The starting design was an antibody Fv against 4a-hydroxytetrahydrobiopterin dehydratase from a Betaproteobacteria bacterium, with residues numbered sequentially along each chain.

Target: MQTIDPEAFMIQLNQALDDALIGPNGWRLVDEKACIERRYSFGNFRSCFAFMTQMALYSEHHDHHPCWQQDGSHLVIELHSHDVAGLSKRDLNWAIEAERLYGKSNPSGDDQSKNAL

Starting design: VH: EVQLVESGGGLVQPGGSLRLSCVASGLTRLGNALSWVRQAPGKGLEWVSAIVGSKSYTYYSDSVKGRFTISRDSSMNTLYLQMDSLRVEDTAVYFCARETLAYNEEDGTYTLGLEYWGQGTLVTVSS VL: QSVVTQPPSVSAAPGQKVTISCSGGSFDDDGNDVSWYQQLPGTAPKLLIYDDSKRPSGIPDRFSGSKSGTSATLDITGLQTGDEADYYCGTFDYSRPSWVFGGGTKLTVL

Backbone model:
Amino acid sequence: MQTIDPEAFMIQLNQALDDALIGPNGWRLVDEKACIERRYSFGNFRSCFAFMTQMALYSEHHDHHPCWQQDGSHLVIELHSHDVAGLSKRDLNWAIEAERLYGKSNPSGDDQSKNAL
Amino acid sequence: EVQLVESGGGLVQPGGSLRLSCVASGLTRLGNALSWVRQAPGKGLEWVSAIVGSKSYTYYSDSVKGRFTISRDSSMNTLYLQMDSLRVEDTAVYFCARETLAYNEEDGTYTLGLEYWGQGTLVTVSS
Amino acid sequence: QSVVTQPPSVSAAPGQKVTISCSGGSFDDDGNDVSWYQQLPGTAPKLLIYDDSKRPSGIPDRFSGSKSGTSATLDITGLQTGDEADYYCGTFDYSRPSWVFGGGTKLTVL
């Protein structure tokens, strides 16, 4: 599994995700070269846990798990690939899938799926 | 239908400049990456430069960095390659190509492909 | 640093099968996806295979791709004289970032 340069990673993520989902109010670099972070808010605990359940199943399927902290209806996610001590394509796929699922529970969703071949 | 048409190629002396254009149409939104790929006579494909995303992030191969500048207009329908300080080894057919992001719903993964290519424009750098 | 390597040429008779290899780079299971391009004489490249093994609409199933370890292959069965072309593997190397192509393989149908 190949390490991706953090700045290149964020640009590739921005190719797949709306500009609003990149930066301080979306996915951002933490420690600039080690991991990315996302903070989500949900309407209630049930919605937060349902999202986590879906992403836990995704994580198990891809053998790639986040570090996350849930408190009530709020979720903080940190992603990195400890195997390569940095960011990898698994982190890219995880973040994109998370936004796809979060967008389904939020009407302002991202339409990046329209770029399929 | 996405169509890519390059123009601006021609004969130029070493040290000269040219600007290539590529007109892209068909899709109503160009959030995908656009690339220049070149092919020297009798040689293989060499990626040159890309412009990615709505914020127009730019990348360059080491062979052209500092000499070439990729850009696109505010409508996102025309791609440019400004080529300065041209060398004989820059002689090639220059293709405009567009990336498409593919989603695999069965396993939740994403991949890239250079799906659309223009016909190319020839740049010849010689004395 | 990574070099993507293809044999410079392959040949076979009409109706036979050829395999074109593409090796090097970051083609592991969680690495970069491989795409294949056909360039007929005097024309622009055309996408044949993406995501290692998938065919765009209009590409016949006698073209197939696979990836294993650090190697990818393009198989062409039922060779036709119209298949004479240069074939390139390509990948987007996220670490650079950039597209990287193999050197190309010239297919001759004898």

The Fv sat across the target helix bearing Ile11, Gln12, Gln15 and Ala16. Heavy-chain CDR-H2 covered Ile11, and the long CDR-H3 reached over to a second helix running from Lys89 to Arg100. The light chain met the target's N-terminus and formed salt bridges with its Lys89 and Arg90. All structures and effects were computed by comparing predicted interfaces, and none was measured. Each mutant was judged against the baseline, the best design up to that point.

Heavy-chain Arg29 to Tyr, in CDR-H1, was predicted to disfavor binding. The arginine had made no consistent target contact, and the mutant could not be placed reliably, so the contacts offered no explanation.

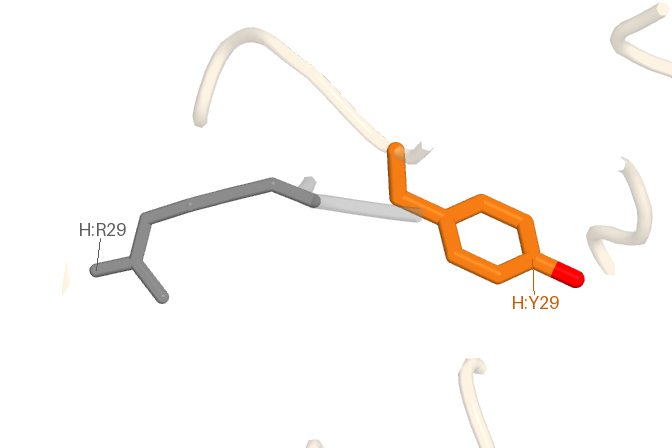
Heavy-chain Arg29 to Tyr, with the old side chain gray and the new one orange; target residues, blue in the close-ups, are too distant to be drawn here. Each close-up shows one of several predicted models, with close polar atoms joined by dashes; only those that persist from model to model count as bonds in the text.

For the mutant combining heavy-chain Gly31 to Ser with light-chain Tyr94 to Asn, predicted binding was far weaker than the baseline's. Gly31 had only grazed target Gln15, whereas Tyr94 in CDR-L3 had nestled among target Ile4, Gln12, Lys89 and Leu92. No dependable pose emerged. Losing that broad ring was a plausible cause, though neither substitution was tested alone.

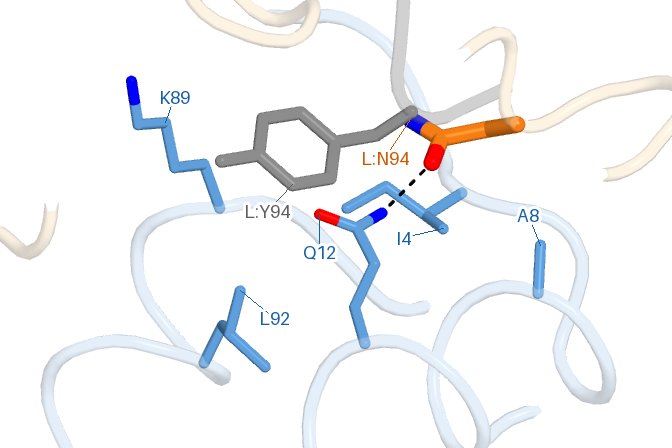
Light-chain Tyr94 to Asn, with target Ile4, Ala8, Gln12, Lys89 and Leu92.

With heavy-chain Leu112 to Tyr and light-chain Asp33 to Glu, the Fv was expected to grip the target more tightly. In CDR-H3, the leucine had just brushed target Gln12 and Gln15; the tyrosine lay against Gln15 and hydrogen-bonded to the Gln12 backbone. The longer Glu33 kept the salt bridge to target Lys89. Heavy-chain Arg29, Ala33 and Tyr110 also gained hydrogen bonds, suggesting a better-seated interface overall. Both substitutions entered the baseline.

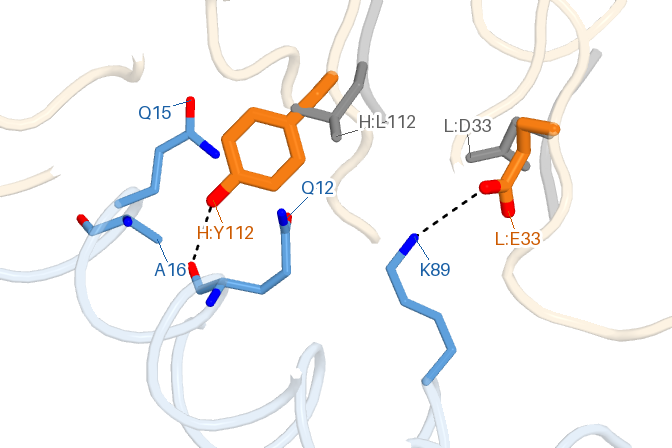
Heavy-chain Leu112 to Tyr and light-chain Asp33 to Glu, with target Gln12, Gln15, Ala16 and Lys89.

Heavy-chain Ala33 to Gly counted as neutral for predicted binding. The backbone hydrogen bond from this CDR-H1 position to target Gln15 faded to a glancing contact, apparently at little cost. Alanine stayed.

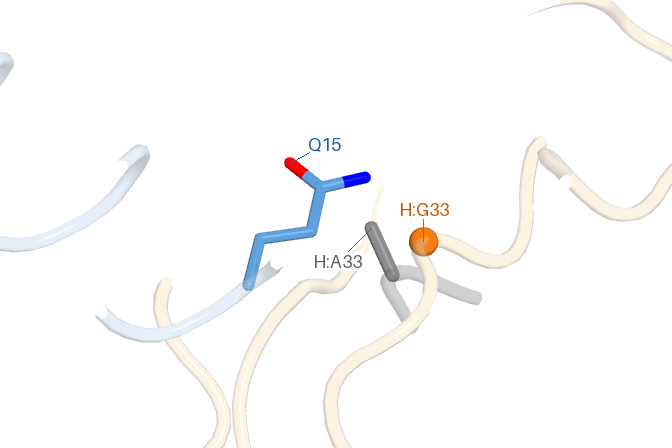
Heavy-chain Ala33 to Gly, with target Gln15.

Once heavy-chain Tyr112 to Phe was in the sequence, predicted affinity was essentially unchanged. Removing the hydroxyl removed the bond to the target Gln12 backbone, but the ring rested on Gln15 and Ala16, and heavy-chain Tyr110 gained a hydrogen bond to target Arg100. The hydroxyl seemed dispensable, though the baseline kept it.

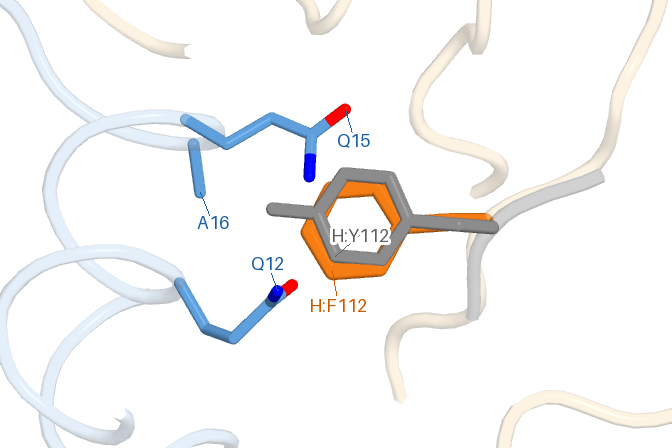
Heavy-chain Tyr112 to Phe, with target Gln12, Gln15 and Ala16.

Heavy-chain Val52 to Arg, together with heavy-chain Tyr112 to Leu, weakened predicted affinity. The valine in CDR-H2 had fitted against target Ile11 and Gln15, and the arginine traded this for a hydrogen bond to Gln15. Leu112 made no lasting contact, and heavy-chain Arg29 and Ala33 lost their bonds to Gln15. One polar contact probably could not repay these losses, and the pair was dropped.

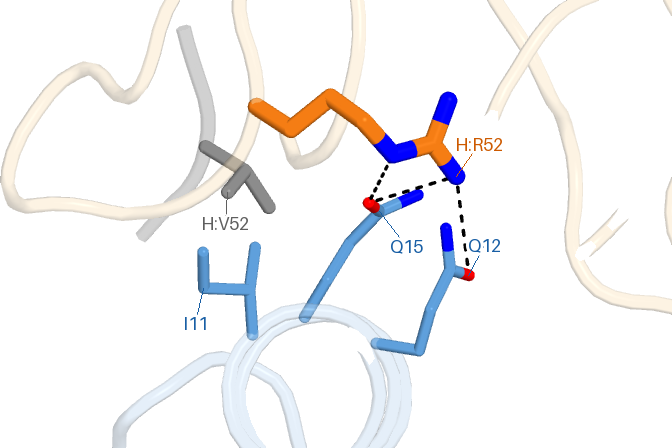
Heavy-chain Val52 to Arg, with target Ile11, Gln12 and Gln15.

Light-chain Pro97 to Ala, in CDR-L3, disfavored binding in the model. The proline had leaned on target Ala8, which the smaller alanine no longer reached consistently. Heavy-chain Arg29 and Ala33 again lost their bonds to target Gln15, although heavy-chain Tyr103 gained one to target Glu97. Proline may have supplied both a nonpolar contact and a stiffer loop, and it was retained.

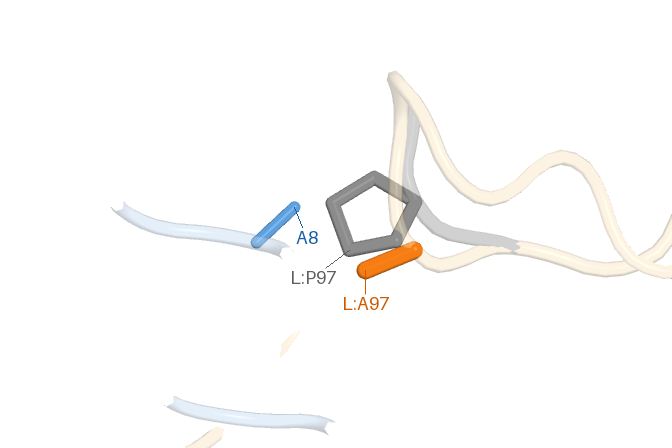
Light-chain Pro97 to Ala, with target Ala8.

The light-chain Asn32 to Gln mutant had predicted binding on par with the baseline. In these models either amide only skimmed target Gln2, so the extra length in CDR-L1 seemed to offer little. Asparagine remained.

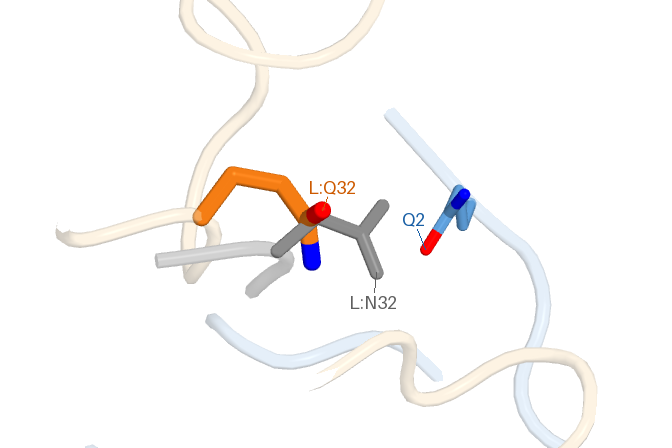
Light-chain Asn32 to Gln, with target Gln2.

After light-chain Ser95 to Asn, the Fv was predicted to hold the target more tightly. The serine in CDR-L3 had no stable contact in the baseline, while the asparagine hydrogen-bonded to the backbone of target Thr3 and Asp5. A longer amide, able both to donate and to accept, likely suited the exposed peptide groups of this loop. Asn95 was carried forward.

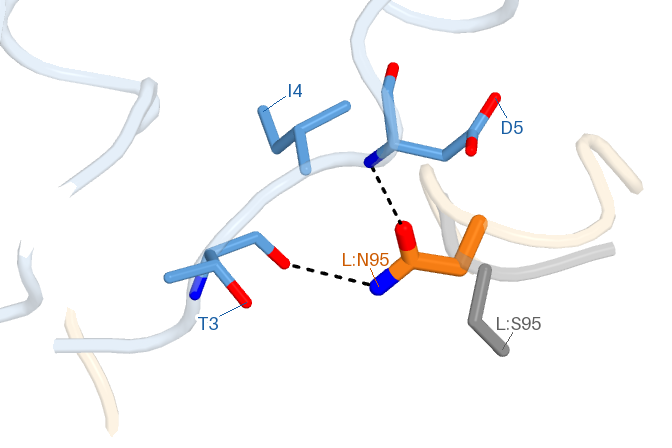
Light-chain Ser95 to Asn, with target Thr3, Ile4 and Asp5.

Heavy-chain Gly31 to Asn plus heavy-chain Tyr103 to Arg amounted to a large upgrade in predicted binding. Where glycine had scarcely met target Gln15, Asn31 settled against it and hydrogen-bonded to Asp19 and the backbone of Asn14 and Leu17, at the end of the helix. In CDR-H3, Arg103 preserved the tyrosine's contact with target Arg100 and added a salt bridge to Glu97, at the price of bringing like charges together. Both sites gained polar partners, so the credit could not be divided. Both substitutions joined the baseline.

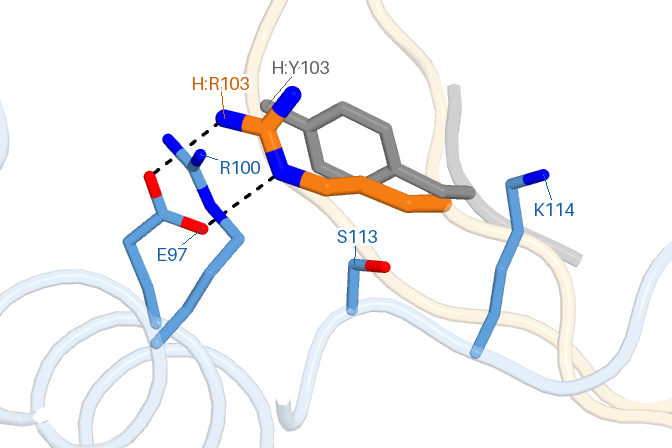
Heavy-chain Tyr103 to Arg, with target Glu97, Arg100, Ser113 and Lys114.

With heavy-chain Leu101 to Asn in place, computed affinity was far lower. This CDR-H3 leucine had covered target Ala16, and the asparagine found no regular partner. An alanine methyl offers an amide nothing to bond with, so the site appeared to need a hydrophobic side chain. Leucine stayed.

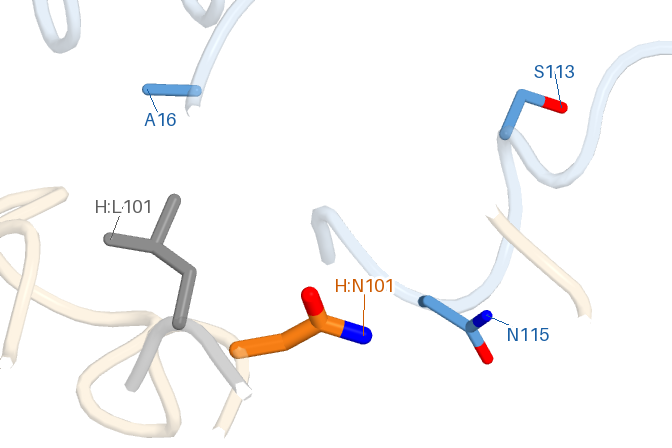
Heavy-chain Leu101 to Asn, with target Ala16, Ser113 and Asn115.

Heavy-chain Thr109 to Ile and Gly113 to Ala, made together in CDR-H3, left predicted affinity about as it was. Position 109 shifted its contact from target Asn93 to His62, while heavy-chain Asp107 lost its packing against His62 and light-chain Tyr94 lost a hydrogen bond to target Lys89. Neither residue at 113 engaged the target consistently. Contacts seemed mostly reshuffled, and the baseline stood.

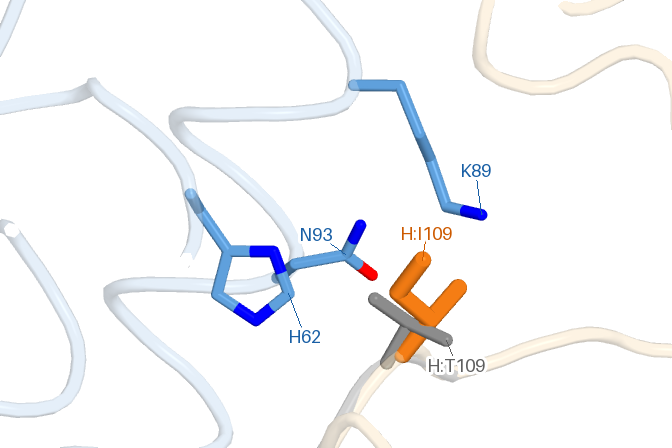
Heavy-chain Thr109 to Ile, with target His62, Lys89 and Asn93.

Heavy-chain Glu99 to Gly with heavy-chain Tyr112 to His was predicted to disfavor binding strongly. Position 99 was only marginally in contact with target Gln15, before and after. In this baseline Tyr112 lay on Gln15 and bonded to the target Ala16 backbone; histidine instead hydrogen-bonded to Gln12 and Gln15. Heavy-chain Tyr110 also lost its packing on target Glu97. Reduced packing or a floppier CDR-H3 could have been responsible, and neither substitution was kept.

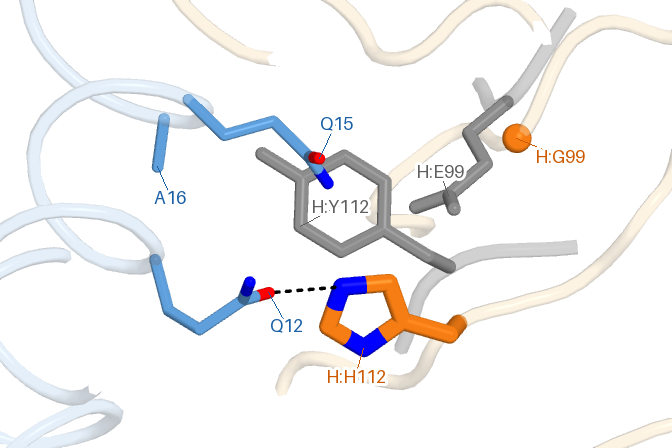
Heavy-chain Tyr112 to His and Glu99 to Gly, with target Gln12, Gln15 and Ala16.

For the mutant pairing heavy-chain Tyr112 to Leu with light-chain Phe92 to Tyr, modelled binding matched the baseline. Leu112 made only faint contact with target Gln12 and Gln15, while Tyr92 in CDR-L3 kept the ring against Gln12 and added a hydrogen bond to it. A gain may have offset a loss, or position 112 may have mattered less in this background. The baseline was unchanged.

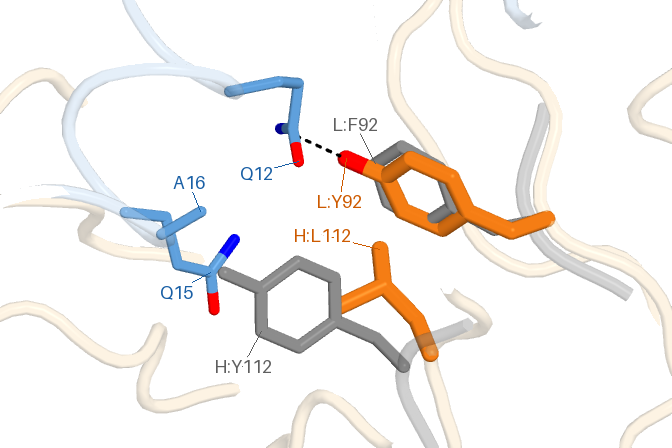
Heavy-chain Tyr112 to Leu and light-chain Phe92 to Tyr, with target Gln12, Gln15 and Ala16.

Given heavy-chain Leu101 to Gly and heavy-chain Glu115 to Tyr, the Fv was expected to grip far more loosely. Glu115 had no persistent contact in the baseline, and the mutant gave no trustworthy pose. Stripping the leucine from target Ala16 echoed the Asn101 result, although Tyr115 may have contributed. Both were discarded.

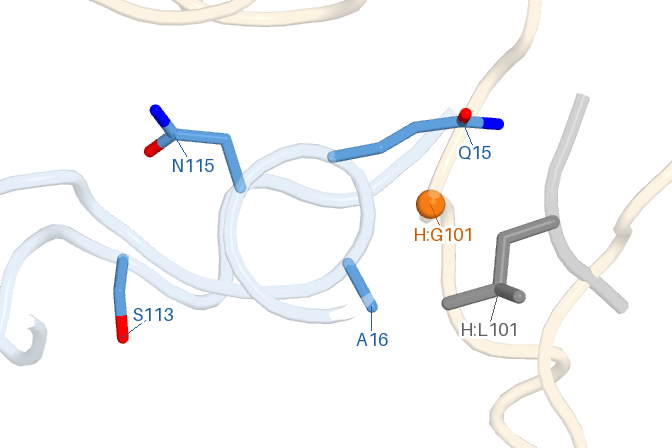
Heavy-chain Leu101 to Gly, with target Gln15, Ala16, Ser113 and Asn115.

Heavy-chain Tyr116 to Met came out as a neutral substitution for predicted binding. Neither side chain at this end of CDR-H3 held on to the target, which probably explained the indifference. Tyrosine remained.

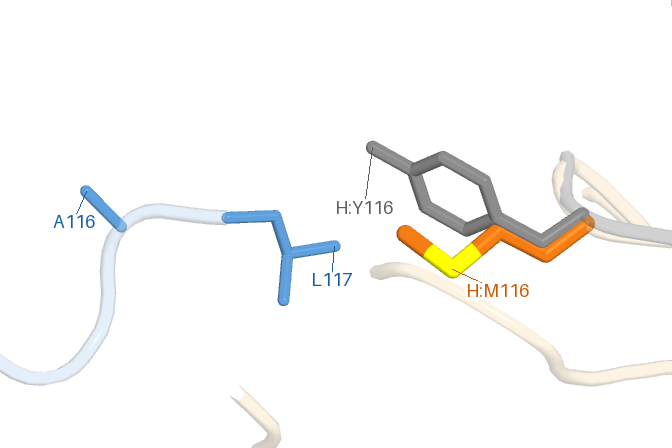
Heavy-chain Tyr116 to Met, with target Ala116 and Leu117.

Once light-chain Asn32 to Phe was made, expected affinity was unchanged. The ring rested on target Gln2, which asparagine had only grazed, but extra contact at the very tip of the chain seemed worth little. It was not adopted.

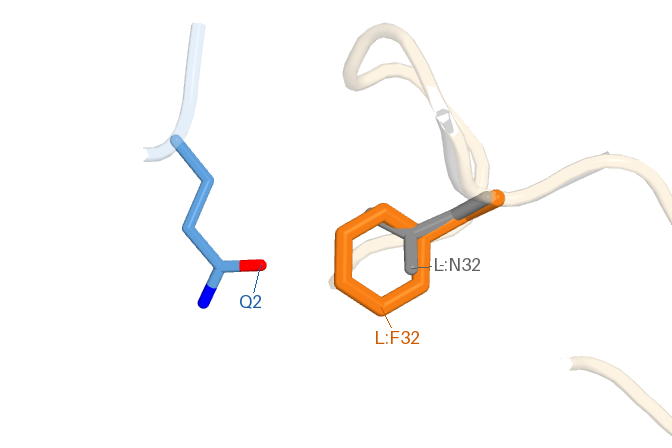
Light-chain Asn32 to Phe, with target Gln2.

The best design overall carried heavy-chain Asn31, Arg103 and Tyr112 with light-chain Glu33 and Asn95. Its interface was modelled with confidence, and its predicted binding was far better than that of the starting design.

Final design: VH: EVQLVESGGGLVQPGGSLRLSCVASGLTRLNNALSWVRQAPGKGLEWVSAIVGSKSYTYYSDSVKGRFTISRDSSMNTLYLQMDSLRVEDTAVYFCARETLARNEEDGTYTYGLEYWGQGTLVTVSS VL: QSVVTQPPSVSAAPGQKVTISCSGGSFDDDGNEVSWYQQLPGTAPKLLIYDDSKRPSGIPDRFSGSKSGTSATLDITGLQTGDEADYYCGTFDYNRPSWVFGGGTKLTVL

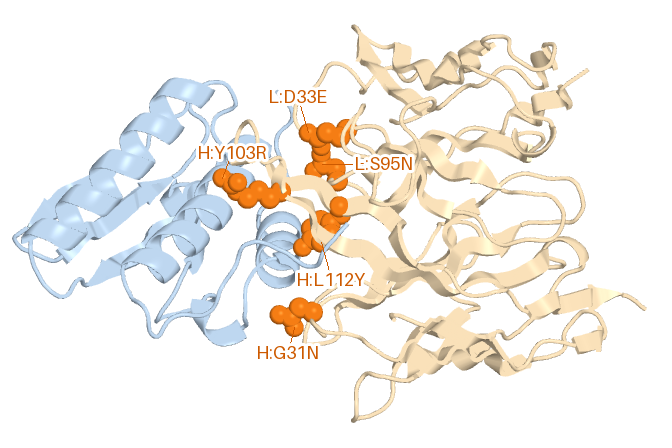
The whole final complex, with the target pale blue, the binder pale orange and side chains that differ from the start as orange spheres.

The predictions favored close packing along the target's Ala8 to Ala16 stretch. Single substitutions gave the clearest support to hydrophobic heavy-chain Leu101 over target Ala16 and light-chain Pro97 over target Ala8. Paired substitutions suggested keeping compact heavy-chain Val52 against target Ile11 and aromatic light-chain Tyr94 between the two helices. At heavy-chain 112, Tyr and Phe served equally beside target Gln15, and Leu was tolerated alongside light-chain Tyr92.

Around that core, the predictions favored amides that reached exposed target backbone: light-chain Asn95 at Thr3 and Asp5, and heavy-chain Asn31 at Asn14 and Leu17. They also favored complementary charges on the second helix, with an acid at light-chain 33 facing target Lys89 and heavy-chain Arg103 facing target Glu97. Asn31 and Arg103 were supported only as a pair. Changes at light-chain 32 and heavy-chain 116 offered nothing. The moves to avoid were shrinking the core side chains or trading their packing for polar groups, even when new hydrogen bonds appeared.